# An antibody Fv against a mycobacterial antibiotic biosynthesis monooxygenase

The binder covered a surface of the monooxygenase built around a stretch rich in proline and alanine, flanked by exposed strands and by loops bearing charged residues. The target came from an unclassified Mycobacterium, and the binder was an antibody Fv, with VH and VL each numbered sequentially. No affinity was measured, and every structure and outcome below is a computed prediction.

Target sequence: MPVTVLLELRFKPDAVSQGRELMQRTLQVTRGFEGNLRTDVLIDQDDEAHWIVYEEWATVEHDEAYRAFRAGEGKVTELPPLLAAPPAKTRYETADV

Starting design: VH: QVQLVQSGAEVKKPGSSVKVSCKASGGTFKDLDISWVRQAPGQGLEWMGWIWSYFGDSNYAQKFQGRVIITADESSNTAYMELNSLKSEDTAVYYCAKLLSPGGGSSSSSSSSGFDIWGQGTMVTVSS VL: DIVLTQTPLSLPVSLGDQASISCRSSQSLVDSRGNNYLHWYLQKPGQSPKLLIYKASNRLSGVPDRFSGSGSGTDFTLKISRVEAEDLGVYFCSQTFDLLHITFGAGTKLELK

Each step altered the best design so far, called the template, and was judged against it. Changed residues belong to VH or VL, and their contact partners belong to the target.

## The heavy-chain loops and their light-chain neighbours

The first step changed VH serine 109 to glutamine and VH serine 111 to valine, both in CDR-H3. Ser109 had grazed Arg10, and Ser111 had rested on Ala84. The pair was predicted to be harmless, and the template stayed. Gln109 remained marginal, while Val111 lay against Arg10 and Ala85. Loss of the backbone hydrogen bond between VH Ser112 and Ala84 may have offset that packing.

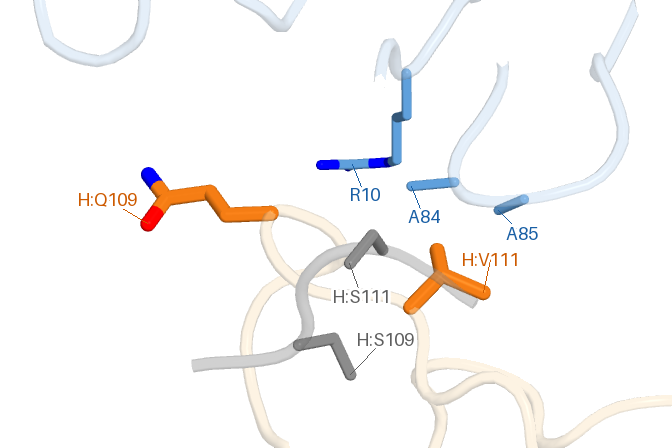
VH serine 111 to valine and serine 109 to glutamine near Arg10, Ala84 and Ala85, with old side chains gray, new ones orange and target residues blue. Throughout, dashed lines are the polar contacts of just the one model drawn; the discussion ignores those that don't recur across predictions.

Next came VH tyrosine 54 to leucine, in CDR-H2, with VH serine 110 to lysine. The tyrosine had contacted Leu7, Tyr66 and Lys89 and hydrogen-bonded to the target's Glu55; the serine had only brushed Arg10. Predicted affinity was essentially unchanged, and neither change was kept. Leu54 settled on Pro87 and Lys89, and Lys110 found no lasting partner. The tyrosine's ring and hydroxyl therefore seemed dispensable.

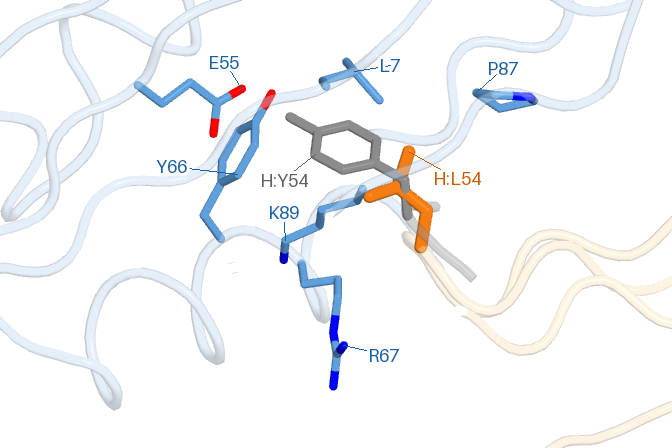
VH tyrosine 54 to leucine, with the target's Leu7, Glu55, Tyr66, Pro87 and Lys89.

VH proline 102 to isoleucine was then paired with VL tyrosine 37 to tryptophan. The proline had lain on Arg10 and Ala85, and the tyrosine on Ala84. This was a poorer predicted binder and was discarded. Neither replacement held a contact, and VH Ser112 lost its bond to Ala84. Proline may have shaped CDR-H3, or tryptophan may have been too bulky.

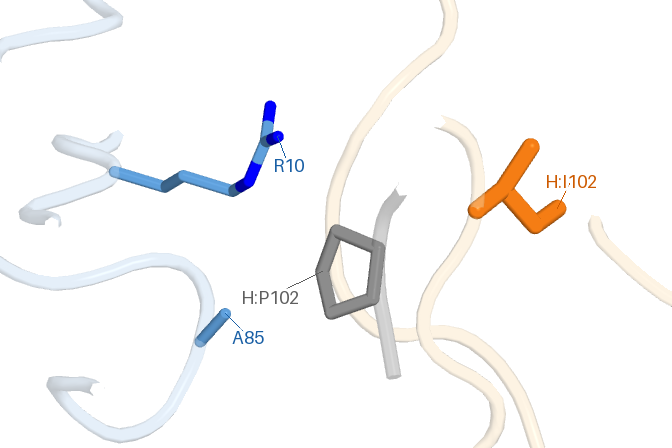
VH proline 102 to isoleucine, beside Arg10 and Ala85.

The fourth step changed VH aspartate 33 to asparagine and VL arginine 33 to tyrosine. The aspartate had sat against Pro86, while the arginine had touched Pro13 and formed a salt bridge with Asp47. Predicted affinity increased, and this design became the template. Asn33 kept Pro86 and added a hydrogen bond to the Pro87 backbone, whose carbonyl can accept one from an amide but not from a carboxylate. Tyr33 spread across Pro13, Asp47 and Ala49 and hydrogen-bonded to Asp47. Either change could have supplied the gain.

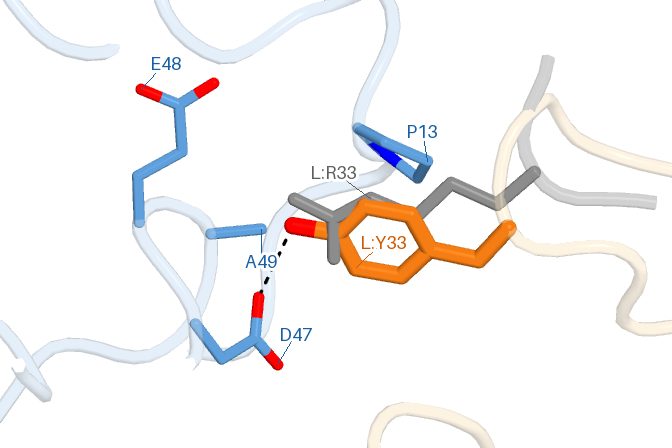
VL arginine 33 to tyrosine, with Pro13, Asp47 and Ala49.

## The strand around Lys89

VH aspartate 31 to asparagine was combined with VH phenylalanine 55 to glutamate. Asp31, in CDR-H1, had skimmed Pro87, Ala88 and Lys89, and Phe55 had packed against Leu79 and Pro87. The combination was predicted to be helpful and was carried forward. Asn31 met Ala88 and hydrogen-bonded to the Lys89 backbone, while VH Glu55 lay against Arg70; VH Asn33 lost its bond to Pro87. A firmer hold on the strand was a plausible cause, though the two changes were not separated.

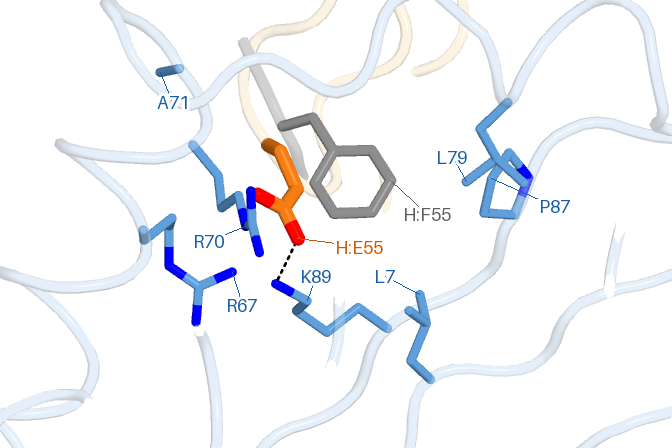
VH phenylalanine 55 to glutamate, with Leu7, Arg70, Leu79, Pro87 and Lys89.

The following step changed VH asparagine 31 to methionine and VH proline 102 to tyrosine. The asparagine had held Ala88 and the Lys89 backbone, and the proline had touched Arg10. Predicted affinity decreased, so the template stood. Met31, lacking the amide, made no stable contact, and Tyr102 scarcely reached Glu8. Both losses may have mattered.

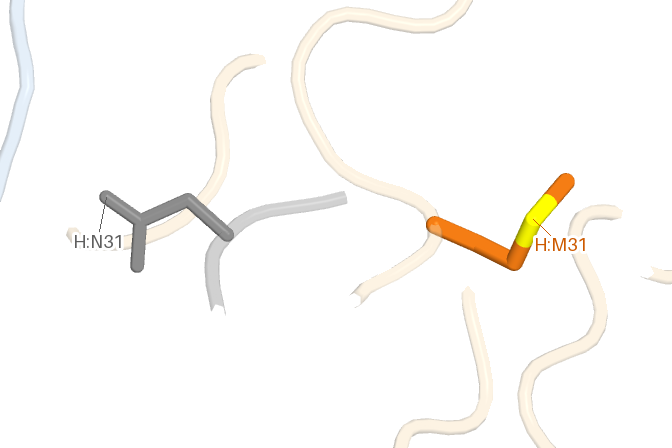
VH asparagine 31 to methionine, with the old binder overlaid on the new pose and no target residue near enough to draw.

VH tyrosine 54 to alanine was tested alone. In this template the tyrosine had contacted Leu7, Pro87 and Lys89, and its backbone had bonded to Arg67. The result was a better predicted binder and the new template. Ala54 sat on Pro87 and Ala88, with a backbone hydrogen bond to Lys89. Along the loop, VH Glu55 reached Leu7, VH Gly56 bonded to Lys75 and VH Asp57 met Pro80. Removing the ring apparently let CDR-H2 reseat against the strand.

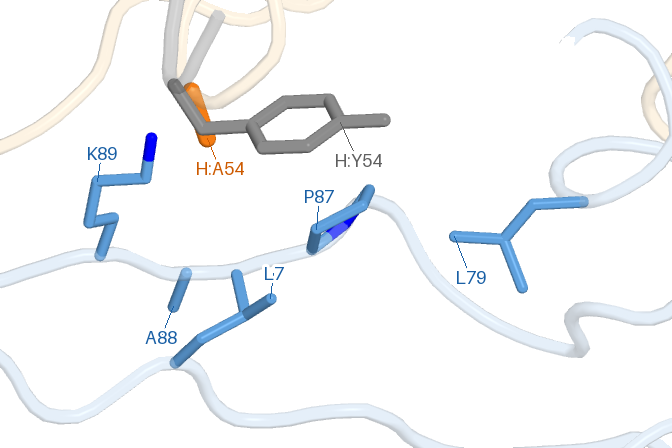
VH tyrosine 54 to alanine, with Leu7, Pro87, Ala88 and Lys89.

## The loops around Asp14 and Asp47

In CDR-L1, one step changed VL serine 32 to valine and VL tyrosine 33 to phenylalanine. The serine had hydrogen-bonded to Asp14, and the tyrosine to Asp47 while covering Pro13 and Ala49. The pair was predicted to be harmful and was dropped. Both new residues touched only Pro13, and VL Asp31 slipped off it. Deleting two hydroxyls probably deprived the two target aspartates of their partners.

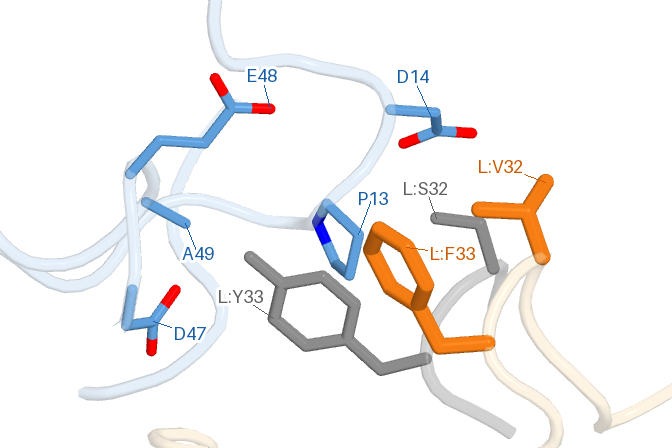
VL tyrosine 33 to phenylalanine and serine 32 to valine, with Pro13, Asp14, Asp47 and Ala49.

VH serine 110 to glutamine then accompanied VL serine 32 to arginine. Ser110 had bonded to Arg10 through its backbone, and Ser32 to Asp14. Predicted affinity fell, leaving the template in place. Arg32 formed salt bridges with Asp14 and Glu48 and bonded to the Pro13 backbone, whereas Gln110 merely brushed Arg10 and Asp47. The lost backbone bond may have counted, and exposed salt bridges often repay little of their desolvation cost.

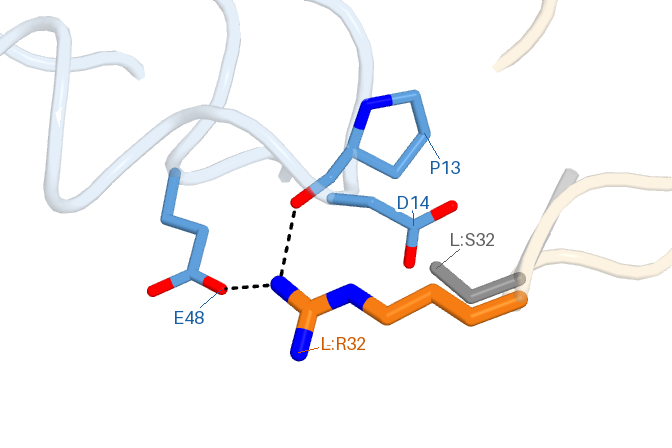
VL serine 32 to arginine, with Pro13, Asp14 and Glu48.

## The face around Leu7 and Pro87

The tenth step joined VH glutamate 55 to aspartate with VL tyrosine 33 to phenylalanine. The glutamate had lain across Leu7 and Pro87 and formed a salt bridge with Lys89; the tyrosine had held Pro13, Asp47 and Ala49. This far poorer predicted binder was rejected. Asp55 only grazed Arg67 and Ala71, VH Gly56 and Asp57 let go of Lys75 and Pro80, and Phe33 again kept just Pro13. Aspartate was probably too short, which would have compounded the missing hydroxyl.

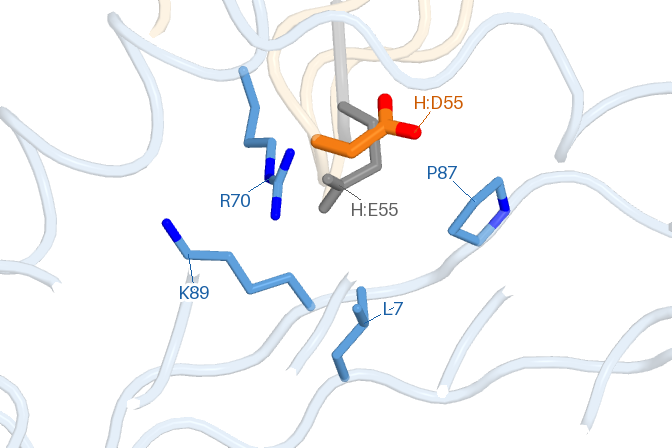
VH glutamate 55 to aspartate, with Leu7, Arg70, Pro87 and Lys89.

VH glutamate 55 to phenylalanine, made alone, restored the starting residue at the position facing Leu7, Pro87 and Lys89. It was predicted to be harmless, and the template kept its glutamate. The ring nestled among Leu7, Leu9, Leu79, Leu83 and Pro87, and VH Asn33 regained its bond to Pro87. These gains seemingly balanced the loss of the salt bridge and of the backbone bonds from VH Ala54 and Gly56.

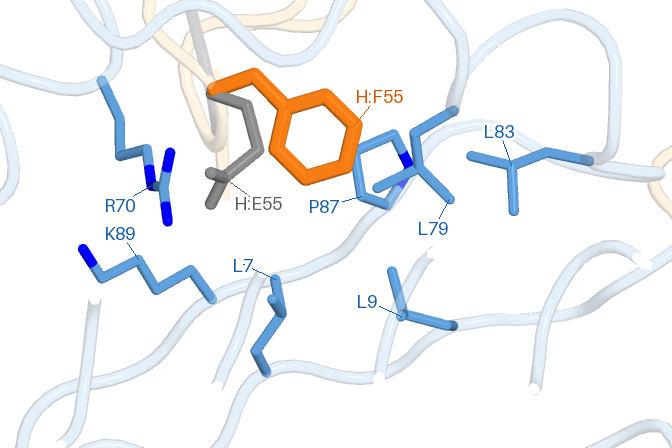
VH glutamate 55 to phenylalanine, with Leu7, Leu9, Leu79, Leu83, Pro87 and Lys89.

VH asparagine 31 to aspartate was next tried with VL serine 32 to asparagine. The old residues had hydrogen-bonded to the Lys89 backbone and to Asp14, respectively. Predicted affinity decreased sharply, and both changes were set aside. Asp31 still bonded to the Lys89 backbone, and Asn32 bonded to Asp14 through its own backbone, so local contacts explained little. VH Glu55 did lose Pro87 and its salt bridge, suggesting that CDR-H2 had shifted.

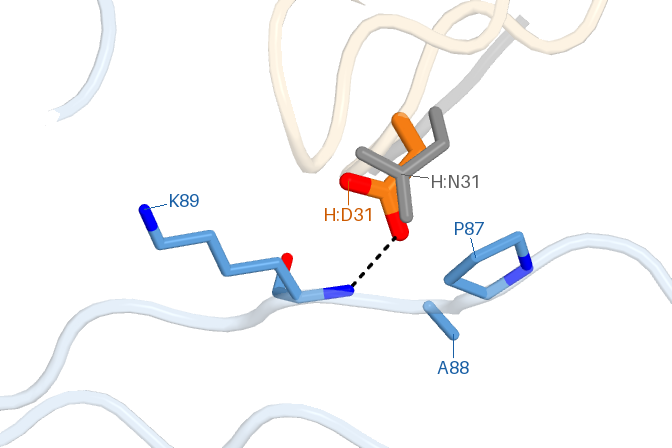
VH asparagine 31 to aspartate, with Pro87, Ala88 and Lys89.

Another step changed VH alanine 54 to isoleucine and VL serine 32 to arginine. The alanine had touched Pro87 and Ala88 and bonded to Lys89, and the serine had bonded to Asp14. The pair was predicted to be very harmful and was not retained. Ile54 packed along the strand without the backbone bond, and VH Glu55 lost Leu7, Pro87 and Lys89. Arg32 again paired with Glu48. Although leucine had been tolerated in the starting design, a β-branched residue may have crowded the reseated loop; the arginine's share was unresolved.

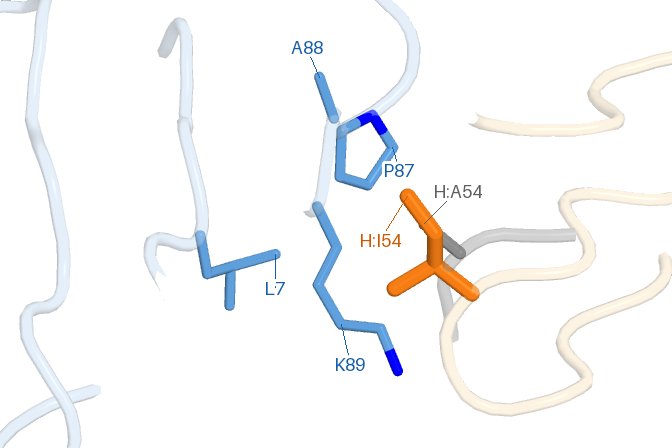
VH alanine 54 to isoleucine, with Leu7, Pro87, Ala88 and Lys89.

## The stretch from Lys75 to Pro86

VH serine 111 to tyrosine came with VL aspartate 31 to glutamate. The serine had rested on Ala84, and the aspartate on Pro13. A poorer predicted binder resulted, and the template was unchanged. Tyr111 added Arg10 and a hydrogen bond to Asp47, while Glu31 stayed on Pro13. VH Pro102 and Ser112 both left Ala85, so the ring may have levered CDR-H3 away.

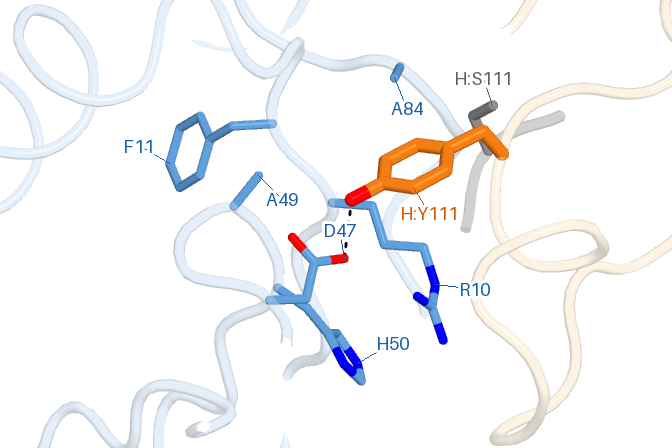
VH serine 111 to tyrosine, with Arg10, Asp47 and Ala84.

The single change VL leucine 99 to tryptophan enlarged a CDR-L3 residue that had touched Ala84. Predicted affinity dropped steeply, and leucine was kept. Trp99 contacted Pro80 and the run from Leu83 to Pro86, and bonded to the Leu83 backbone. However, VH Asn33 lost Pro86, and VH Ala54 lost Pro87 and Ala88. The indole probably acted as a wedge, gaining its contacts at the heavy chain's expense.

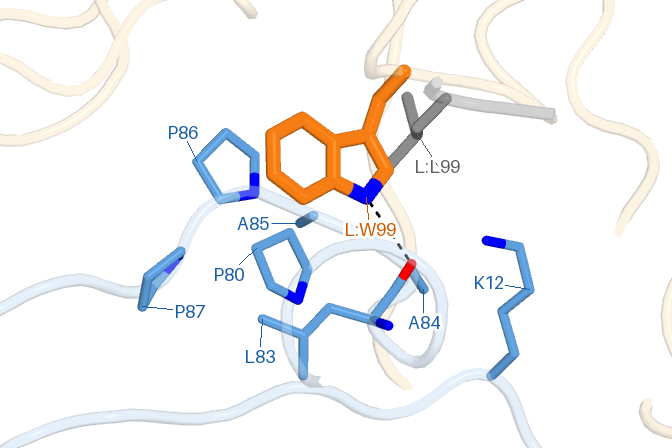
VL leucine 99 to tryptophan, with Pro80, Leu83, Ala84, Ala85 and Pro86.

VH glutamate 55 to phenylalanine was also combined with VH aspartate 57 to methionine. The glutamate had engaged Leu7, Pro87 and Lys89, and the aspartate had touched Pro80. Predicted affinity increased, and both changes were adopted. Phe55 filled the leucine cluster as before, Met57 lay across Lys75 and Pro80, and VH Asn33 bonded to Pro87 again. Since phenylalanine alone had been neutral, methionine appeared to supply the gain in this setting, probably by matching the proline ring and the lysine's aliphatic stem.

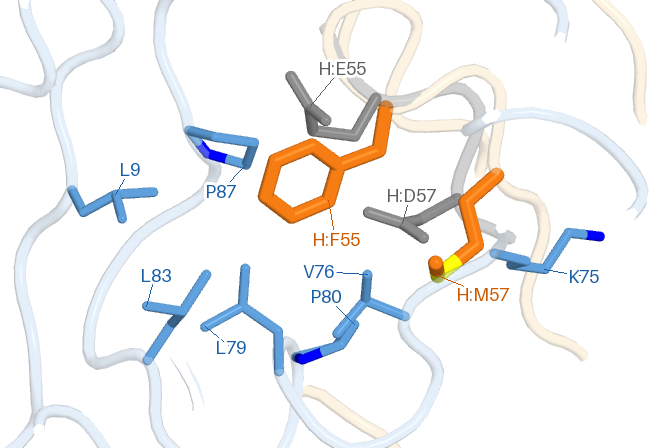
VH glutamate 55 to phenylalanine and aspartate 57 to methionine, with Leu9, Lys75, Leu79, Pro80, Leu83 and Pro87.

## The interface as a whole

That step produced the best design, a far better predicted binder than the start, with a confidently modelled interface. It differed from the start at VH Asn31, Asn33, Ala54 and Met57 and at VL Tyr33.

Final design: VH: QVQLVQSGAEVKKPGSSVKVSCKASGGTFKNLNISWVRQAPGQGLEWMGWIWSAFGMSNYAQKFQGRVIITADESSNTAYMELNSLKSEDTAVYYCAKLLSPGGGSSSSSSSSGFDIWGQGTMVTVSS VL: DIVLTQTPLSLPVSLGDQASISCRSSQSLVDSYGNNYLHWYLQKPGQSPKLLIYKASNRLSGVPDRFSGSGSGTDFTLKISRVEAEDLGVYFCSQTFDLLHITFGAGTKLELK

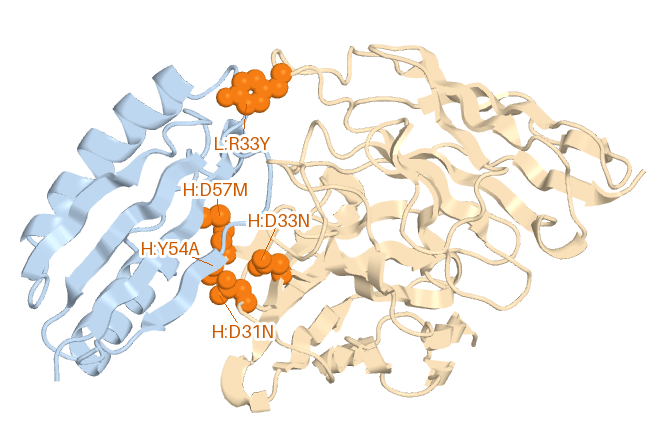
The final complex, with the target pale blue, the binder pale orange and side chains that differ from the start as orange spheres.

The predictions favored a close fit along the target from Pro80 to Lys89. Asparagines at VH 31 and 33 bonded to the backbone of Lys89 and Pro87, and a small residue at VH 54 seemed to let CDR-H2 seat. VH 55 accepted either glutamate reaching Lys89 or phenylalanine among the leucines, the latter doing best beside a flexible, nonpolar methionine at VH 57. VH Trp50, VH Trp52 and VL Leu100, never varied, covered Pro80, with Trp52 also spanning Pro86 and Pro87. Around Arg10, Ala84 and Ala85, the favored design kept VH Pro102 and serines at VH 110 to 112. At the acidic loops it used hydroxyls, with VL Ser32 for Asp14 and VL Tyr33 for Asp47.

The clearest thing to avoid was tryptophan at VL 99. Evidence from paired changes also weighed against replacing VH Pro102, VH Asn31 or either CDR-L1 hydroxyl, and against isoleucine at VH 54, aspartate at VH 55 and tyrosine at VH 111. Extra contacts from a larger side chain were generally not favored when neighbouring residues lost their hold on the target.